The target was a ribbon-helix-helix protein of the CopG family, from Gammaproteobacteria.

Target sequence: MTEKAKTRGAPKKPLDQKRIERLGVVQLTQKQLADYLAAAELEGKTKSDWVRDVLDAQAALTLSKKAAES

Starting binder: GDDDDDVEEIIDSALAIVVQGAPEILEEVVDKGKPEKVEAVKELLADGADKIIDEIEDKAENGEEVDEDDAEEKVQDLINKAKDKANS

This is the structural model for those sequences.
Amino acid sequence: MTEKAKTRGAPKKPLDQKRIERLGVVQLTQKQLADYLAAAELEGKTKSDWVRDVLDAQAALTLSKKAAES
Amino acid sequence: GDDDDDVEEIIDSALAIVVQGAPEILEEVVDKGKPEKVEAVKELLADGADKIIDEIEDKAENGEEVDEDDAEEKVQDLINKAKDKANS
């Protein structure tokens, strides 16, 4: 079991993953985007292209994670 | 950036919401045993995000005020549509 945990400021409320909530619109969301966009800027991609690449990668990870479940 | 900081920040926030919400939605599609829908849900999120960005950039180019609440609403609607597709 491998997990990358990062220390963050106090969360606004417990992570309840039953639905996509607005809690992701705070600084946490902005920080993750900044990291993602910095990588895209280095590659010279538009924001739309980059989002599509990230979504492709996440879909592949999800399918792979399910297949590797044990 | 060289645009208004508000516009760039609003676009960045919208993209962050989509990117951050996608793993949970895609995992739900697979958990419900419908991995064939992963592509369709992914495309829905990607196309929606692209349109939201285009709309925000169009407003900025026209000198119109870009409303963060409006952008968030459009992204939340996109997330909800993706969740509906994942559950259908």

All structures and effects on binding described here were computed rather than measured.

The first variant made two swaps, G21A and D31Y, in the starting binder, which served as the initial reference. Gly21 had no lasting contact with the target, while Asp31 formed a salt bridge with target Lys66. The pair was expected to reduce affinity and was dropped. No reliable binding pose emerged. Losing the salt bridge was a plausible cause, although the alanine could also have contributed.

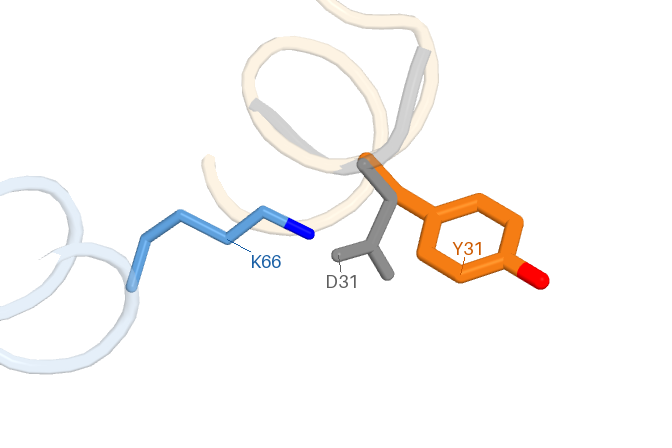
D31Y overlaid on the reference pose near target Lys66, with the old side chain gray, the new one orange and target residues blue. The close-ups each come from a single predicted structure, whose polar contacts are dashed; only those that persist from model to model count as bonds in the text.

A22W and P35L replaced two lightly engaged residues: Ala22 grazed target Leu55 and Gln58, and Pro35 grazed target Leu63. The result was a predicted loss, so the reference stood. The variant could not be placed with confidence. Tryptophan may have been too large for the space around an alanine, but its effect was not separated from the leucine's.

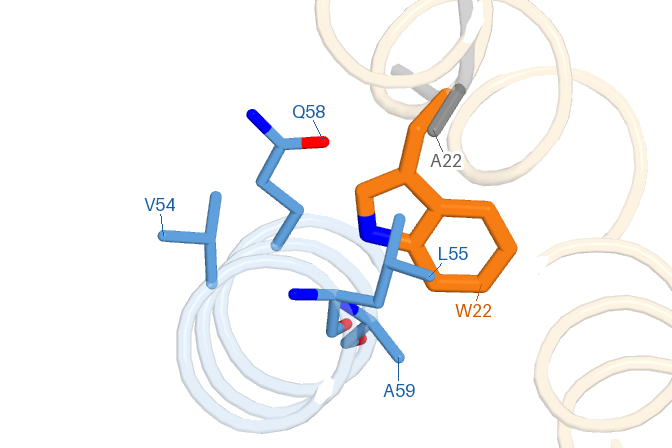
A22W overlaid on the reference pose beside target Val54, Leu55, Gln58 and Ala59.

Next came V30D and I53F. Val30, in the binder's first helix, rested against target Thr62 and Lys66; Ile53, in the second, lay against target Lys47. This combination was computed to be unfavorable and was set aside. Its bound arrangement was uncertain. Partly burying an aspartate or fitting in an aromatic ring could each have disturbed the packing.

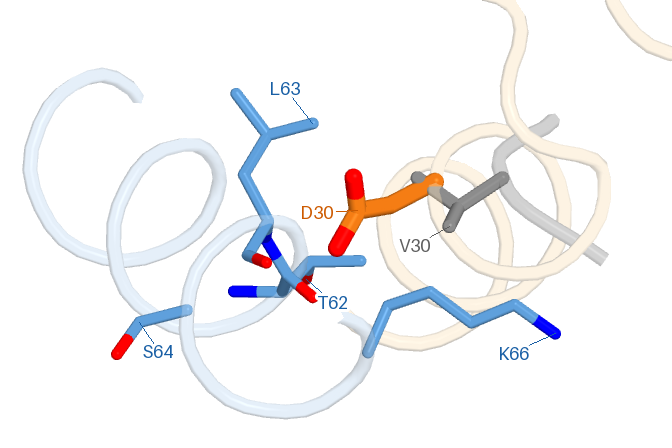
V30D overlaid on the reference pose near target Thr62, Leu63, Ser64 and Lys66.

I53R changed only the isoleucine that leaned on target Lys47. It was predicted to be harmful, and Ile53 stayed. There was no dependable pose to inspect, but arginine would have brought a positive charge close to the lysine. A compact aliphatic side chain probably suited the lysine's hydrocarbon stem better, a reading also consistent with the phenylalanine variant.

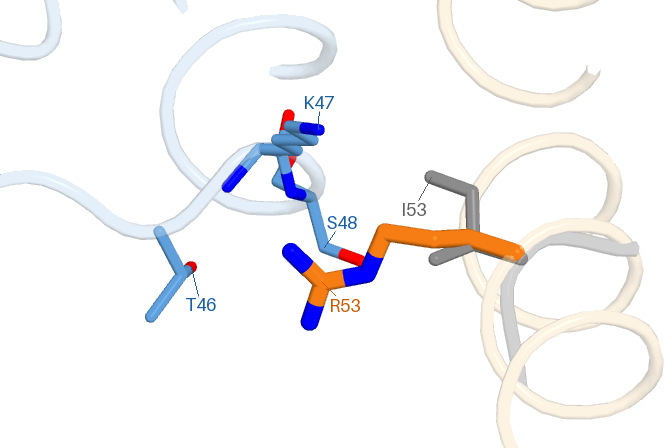
I53R overlaid on the reference pose beside target Thr46, Lys47 and Ser48.

E8S and P35E altered Glu8, which made a salt bridge with target Lys47, and Pro35, at the fringe of target Leu63. Together they gave a predicted gain and entered the reference. Ser8 hydrogen-bonded to Lys47, Glu35 settled against Leu63, and binder Val19 picked up a contact with target Trp50. The added packing may have outweighed the lost salt bridge, though neither swap could be credited alone.

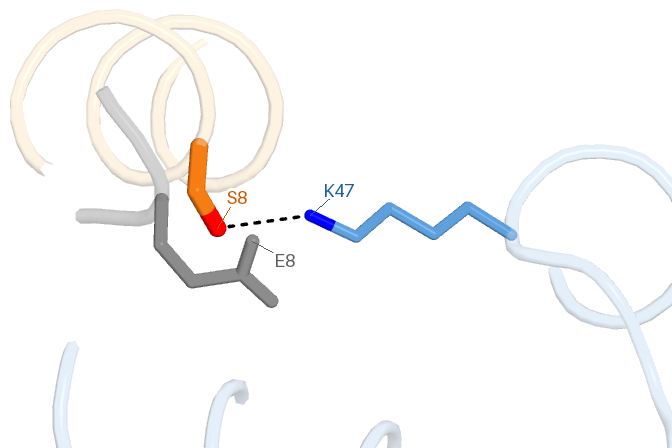
E8S beside target Lys47.

L26I and A46I put isoleucine in both helices, where Leu26 touched target Gln58 and Ala59 and Ala46 touched target Arg52. Predicted affinity was essentially unchanged, and the reference was retained. Ile26 met target Ala59 and Thr62, while Ile46 reached target Leu55 as well as Arg52. However, binder Val38 lost contact with Ala59, and binder Asp47 lost its salt bridge to Arg52. The gains and losses may simply have cancelled.

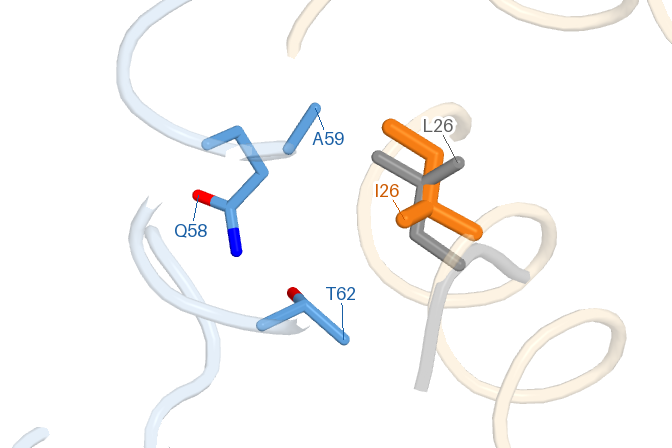
L26I with target Gln58, Ala59 and Thr62.

D47W and D50V exchanged two aspartates on the second helix. Asp47 paired with target Arg52, and Asp50 hydrogen-bonded to target Ser48. A large predicted loss followed, and neither swap was kept. No credible complex was obtained. This polar patch of the target likely needed charged or hydrogen-bonding partners, for which two hydrophobic side chains were poor substitutes.

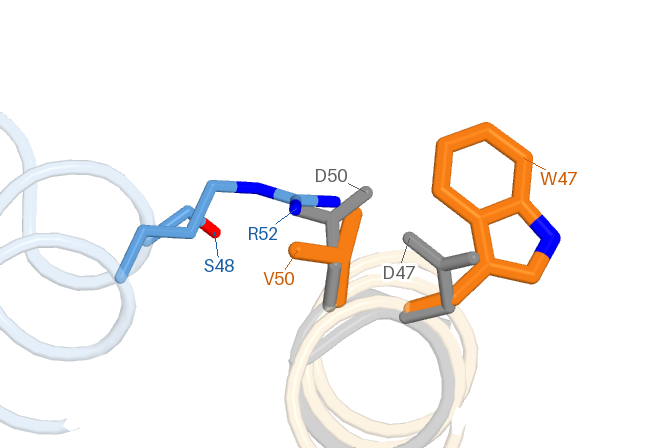
D47W and D50V overlaid on the reference pose near target Ser48 and Arg52.

In the variant carrying V18P and E43F, the outgoing residues had only glancing contacts, Val18 with target Leu55 and Glu43 with target Arg52. The swaps were expected to reduce affinity sharply and were discarded. The binding mode was unresolved. Proline lacks the backbone hydrogen-bond donor that a helix relies on and may have distorted the first helix, while phenylalanine removed a negative charge near Arg52.

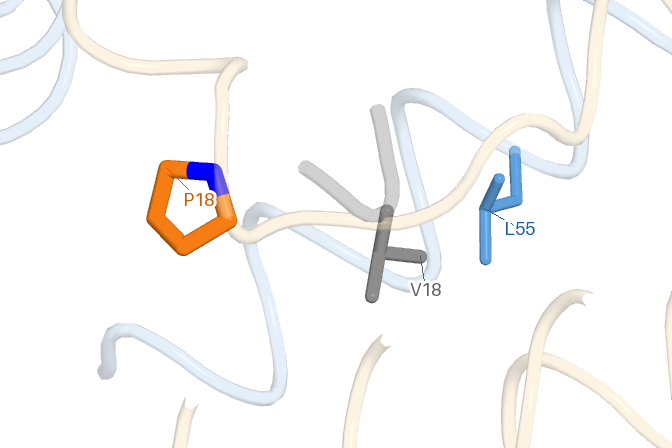
V18P overlaid on the reference pose next to target Leu55.

A16I enlarged a first-helix alanine that just reached target Leu33. This single swap was expected to enhance affinity and was carried forward. Ile16 nestled against target Gln30, Leu33 and Ala34, and binder Val19 and Gln20 also gained contact with Leu33. Better coverage of this largely nonpolar surface was the likely benefit. It apparently outweighed binder Leu15 losing target Leu37 and binder Asp12 coming close to the similarly charged target Glu41.

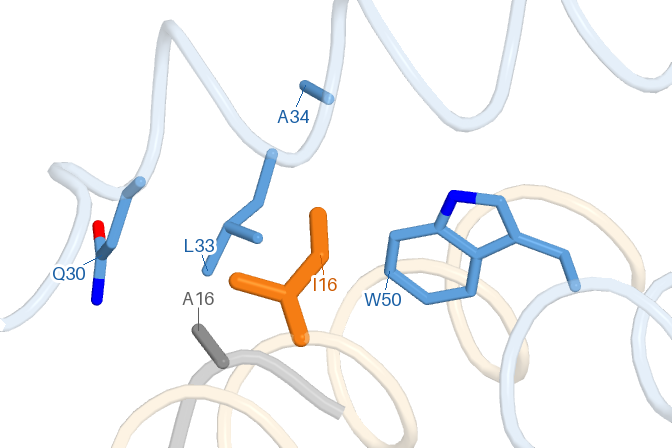
A16I among target Gln30, Leu33, Ala34 and Trp50.

L26F and V38I followed. In the reference, Leu26 lay across target Gln58, Ala59 and Thr62, and Val38 touched target Ala59 and Leu63. The pair was computed to be favorable, and both were adopted. Phe26 kept the leucine's partners and added target Leu55, whereas Ile38 held only Leu63. Elsewhere, binder Gln20 lost a hydrogen bond to the backbone of target Leu28, and binder Lys42 lost contact with Ala59. The ring's longer reach may have helped, but it was not tested alone.

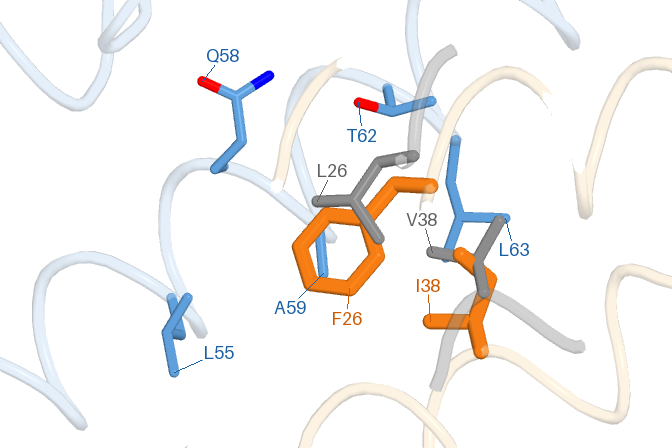
L26F and V38I with target Leu55, Gln58, Ala59, Thr62 and Leu63.

E35W and D50Y introduced aromatics at Glu35, which rested on target Leu63, and Asp50, which by then had a salt bridge to target Arg52 alongside its hydrogen bond to target Ser48. They were predicted to be very harmful, leaving the reference as it was. No trustworthy pose was found. Both variants that removed Asp50 had steep predicted losses, suggesting that its polar contacts mattered, although each carried a second swap.

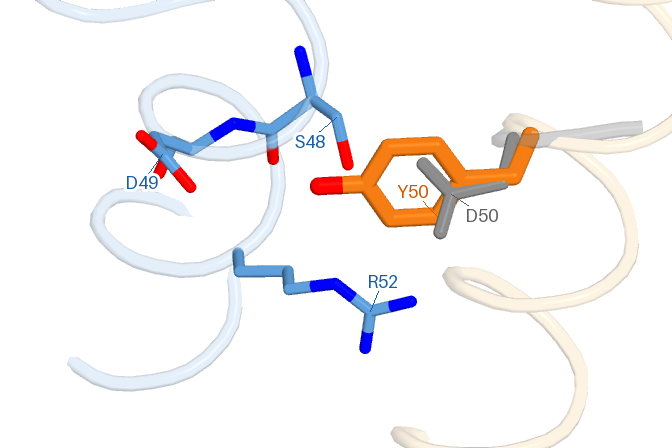
D50Y overlaid on the reference pose near target Ser48, Asp49 and Arg52.

D2P and K59A involved Asp2, at the start of the first helix, and Lys59, in the second, neither of which was in steady contact with the target. The variant showed a predicted gain and became the reference. Pro2 and Ala59 made no lasting target contacts either, so the interface did not explain the result.

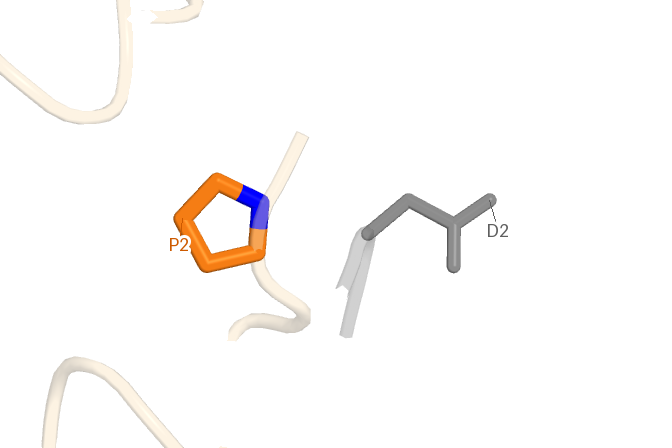
D2P, with no target residue close enough to be drawn.

V19L lengthened a valine that sat against target Leu33, Trp50 and Val54 and made a backbone hydrogen bond to target Gln58. The swap was computed to be unfavorable, and valine was retained. Leu19 preserved all of these interactions and also reached target Val51 and Leu55, so lost contacts were not the explanation. The site may already have been well filled, with the extra contacts reflecting crowding.

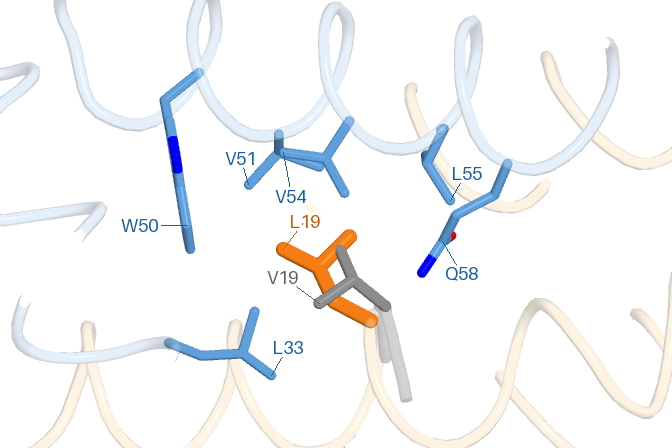
V19L surrounded by target Leu33, Trp50, Val51, Val54, Leu55 and Gln58.

L15W and V19N changed neighbors on one face of the first helix. Leu15 touched target Lys47 and Val51, and Val19 occupied the site formed by target Leu33, Trp50 and Val54. The predicted loss was large, and the variant was abandoned. Its position on the target remained uncertain. A polar amide in a hydrophobic site, a bulky indole beside it, or both could have been responsible.

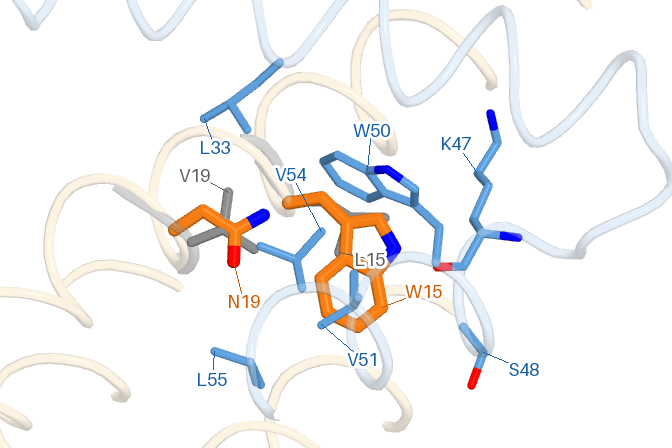
L15W and V19N overlaid on the reference pose with target Leu33, Lys47, Ser48, Trp50, Val51, Val54 and Leu55.

D12Y and K42M each replaced a charged residue. Asp12 lay against target Leu37, near target Glu41, and formed a salt bridge with target Lys47. Lys42 ran along target Leu55 and Asp56, pairing with the latter's charge. The combination was computed to be strongly unfavorable and was not kept. It yielded no convincing pose. Giving up these salt bridges probably cost more than any relief of repulsion from Glu41.

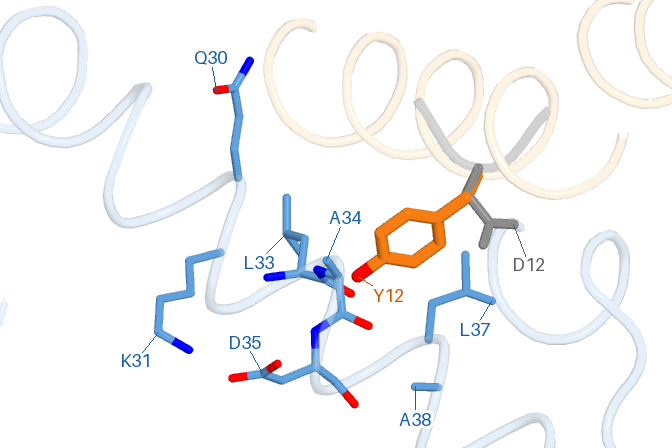
D12Y overlaid on the reference pose near target Gln30, Leu33, Ala34 and Leu37.

S8N and D67T changed the serine hydrogen-bonded to target Lys47 and a binder loop aspartate with no stable target contact. The pair was predicted to be helpful and joined the reference. Asn8 only brushed Lys47, Thr67 stayed unengaged, and binder Ile53 lost a contact with target Ser48. These changes offered no clear reason for the gain.

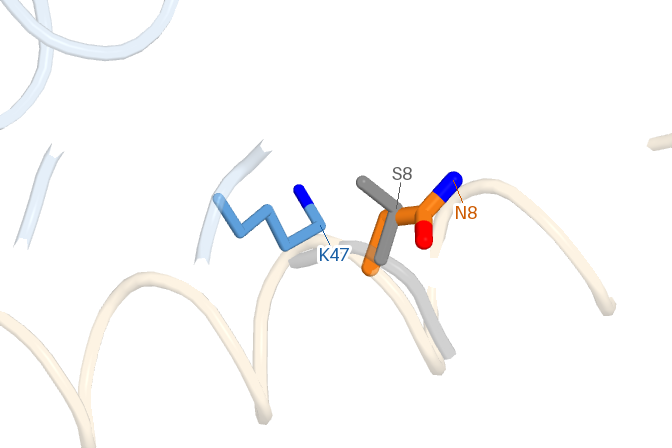
S8N beside target Lys47.

N8S and V19A restored serine where Asn8 skimmed target Lys47 and shortened the valine lying against target Trp50 and Val54. This variant was expected to reduce affinity, so the reference held. Ser8 regained its hydrogen bond to Lys47. Ala19 touched target Leu33 and made a backbone hydrogen bond to target Gln58, but no longer reached Trp50 or Val54. Binder Gln20 and Ala49 gained contacts with target Gln30 and Val51, respectively. An underfilled hydrophobic site was a likely cause, though the serine could have played a part.

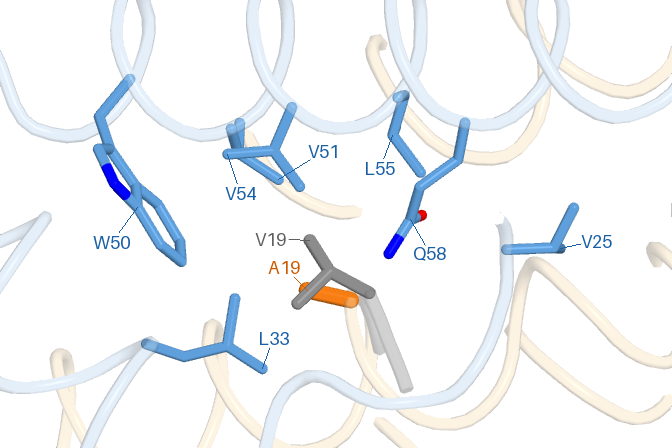
V19A among target Val25, Leu33, Trp50, Val51, Val54, Leu55 and Gln58.

The best design overall carried D2P, E8N (by way of serine), A16I, L26F, P35E, V38I, K59A and D67T. It showed a large predicted gain over the starting binder, and its interface was modelled with confidence.

Final binder: GPDDDDVNEIIDSALIIVVQGAPEIFEEVVDKGKEEKIEAVKELLADGADKIIDEIEDAAENGEEVTEDDAEEKVQDLINKAKDKANS

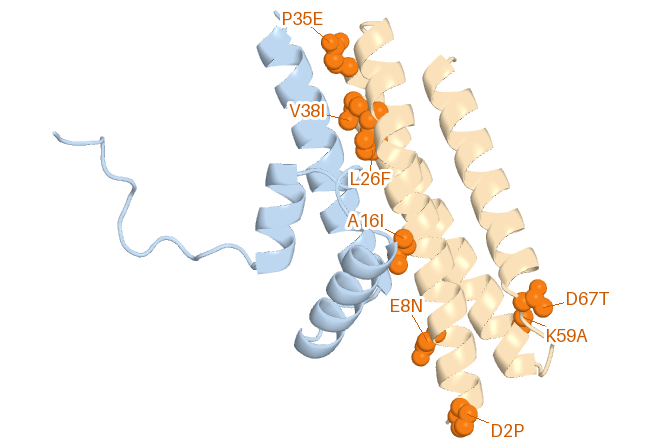
The whole final complex, with the target pale blue, the binder pale orange and side chains that differ from the start as orange spheres.

The predictions favored a binder whose first helix presented closely fitted hydrophobic side chains: Leu15 against target Lys47 and Val51, Ile16 against target Gln30, Leu33 and Ala34, and Val19 against target Trp50 and Val54. Isoleucine at position 16 was the only predicted gain traced to a single swap, and valine was preferred to leucine at position 19. Farther along, binder Phe26 and Val30 covered the target helix from Gln58 to Lys66, while binder Glu35 and Ile38 met target Leu63.

Around this core, the predictions favored complementary charges: binder Asp12 for target Lys47, binder Lys42 for target Asp56, and binder Glu43, Asp47 and Asp50 for target Arg52, with Asp50 also hydrogen-bonding to target Ser48. Aliphatic binder residues Ile11 and Ile53 lay against Lys47. The clearest things to avoid in the binder were arginine at 53 and leucine at 19. On the weaker evidence of paired swaps, the predictions also argued against trading those salt bridges for hydrophobic groups, making position 19 small or polar, and placing tryptophan at 15 or 22, aspartate at 30, or proline at 18.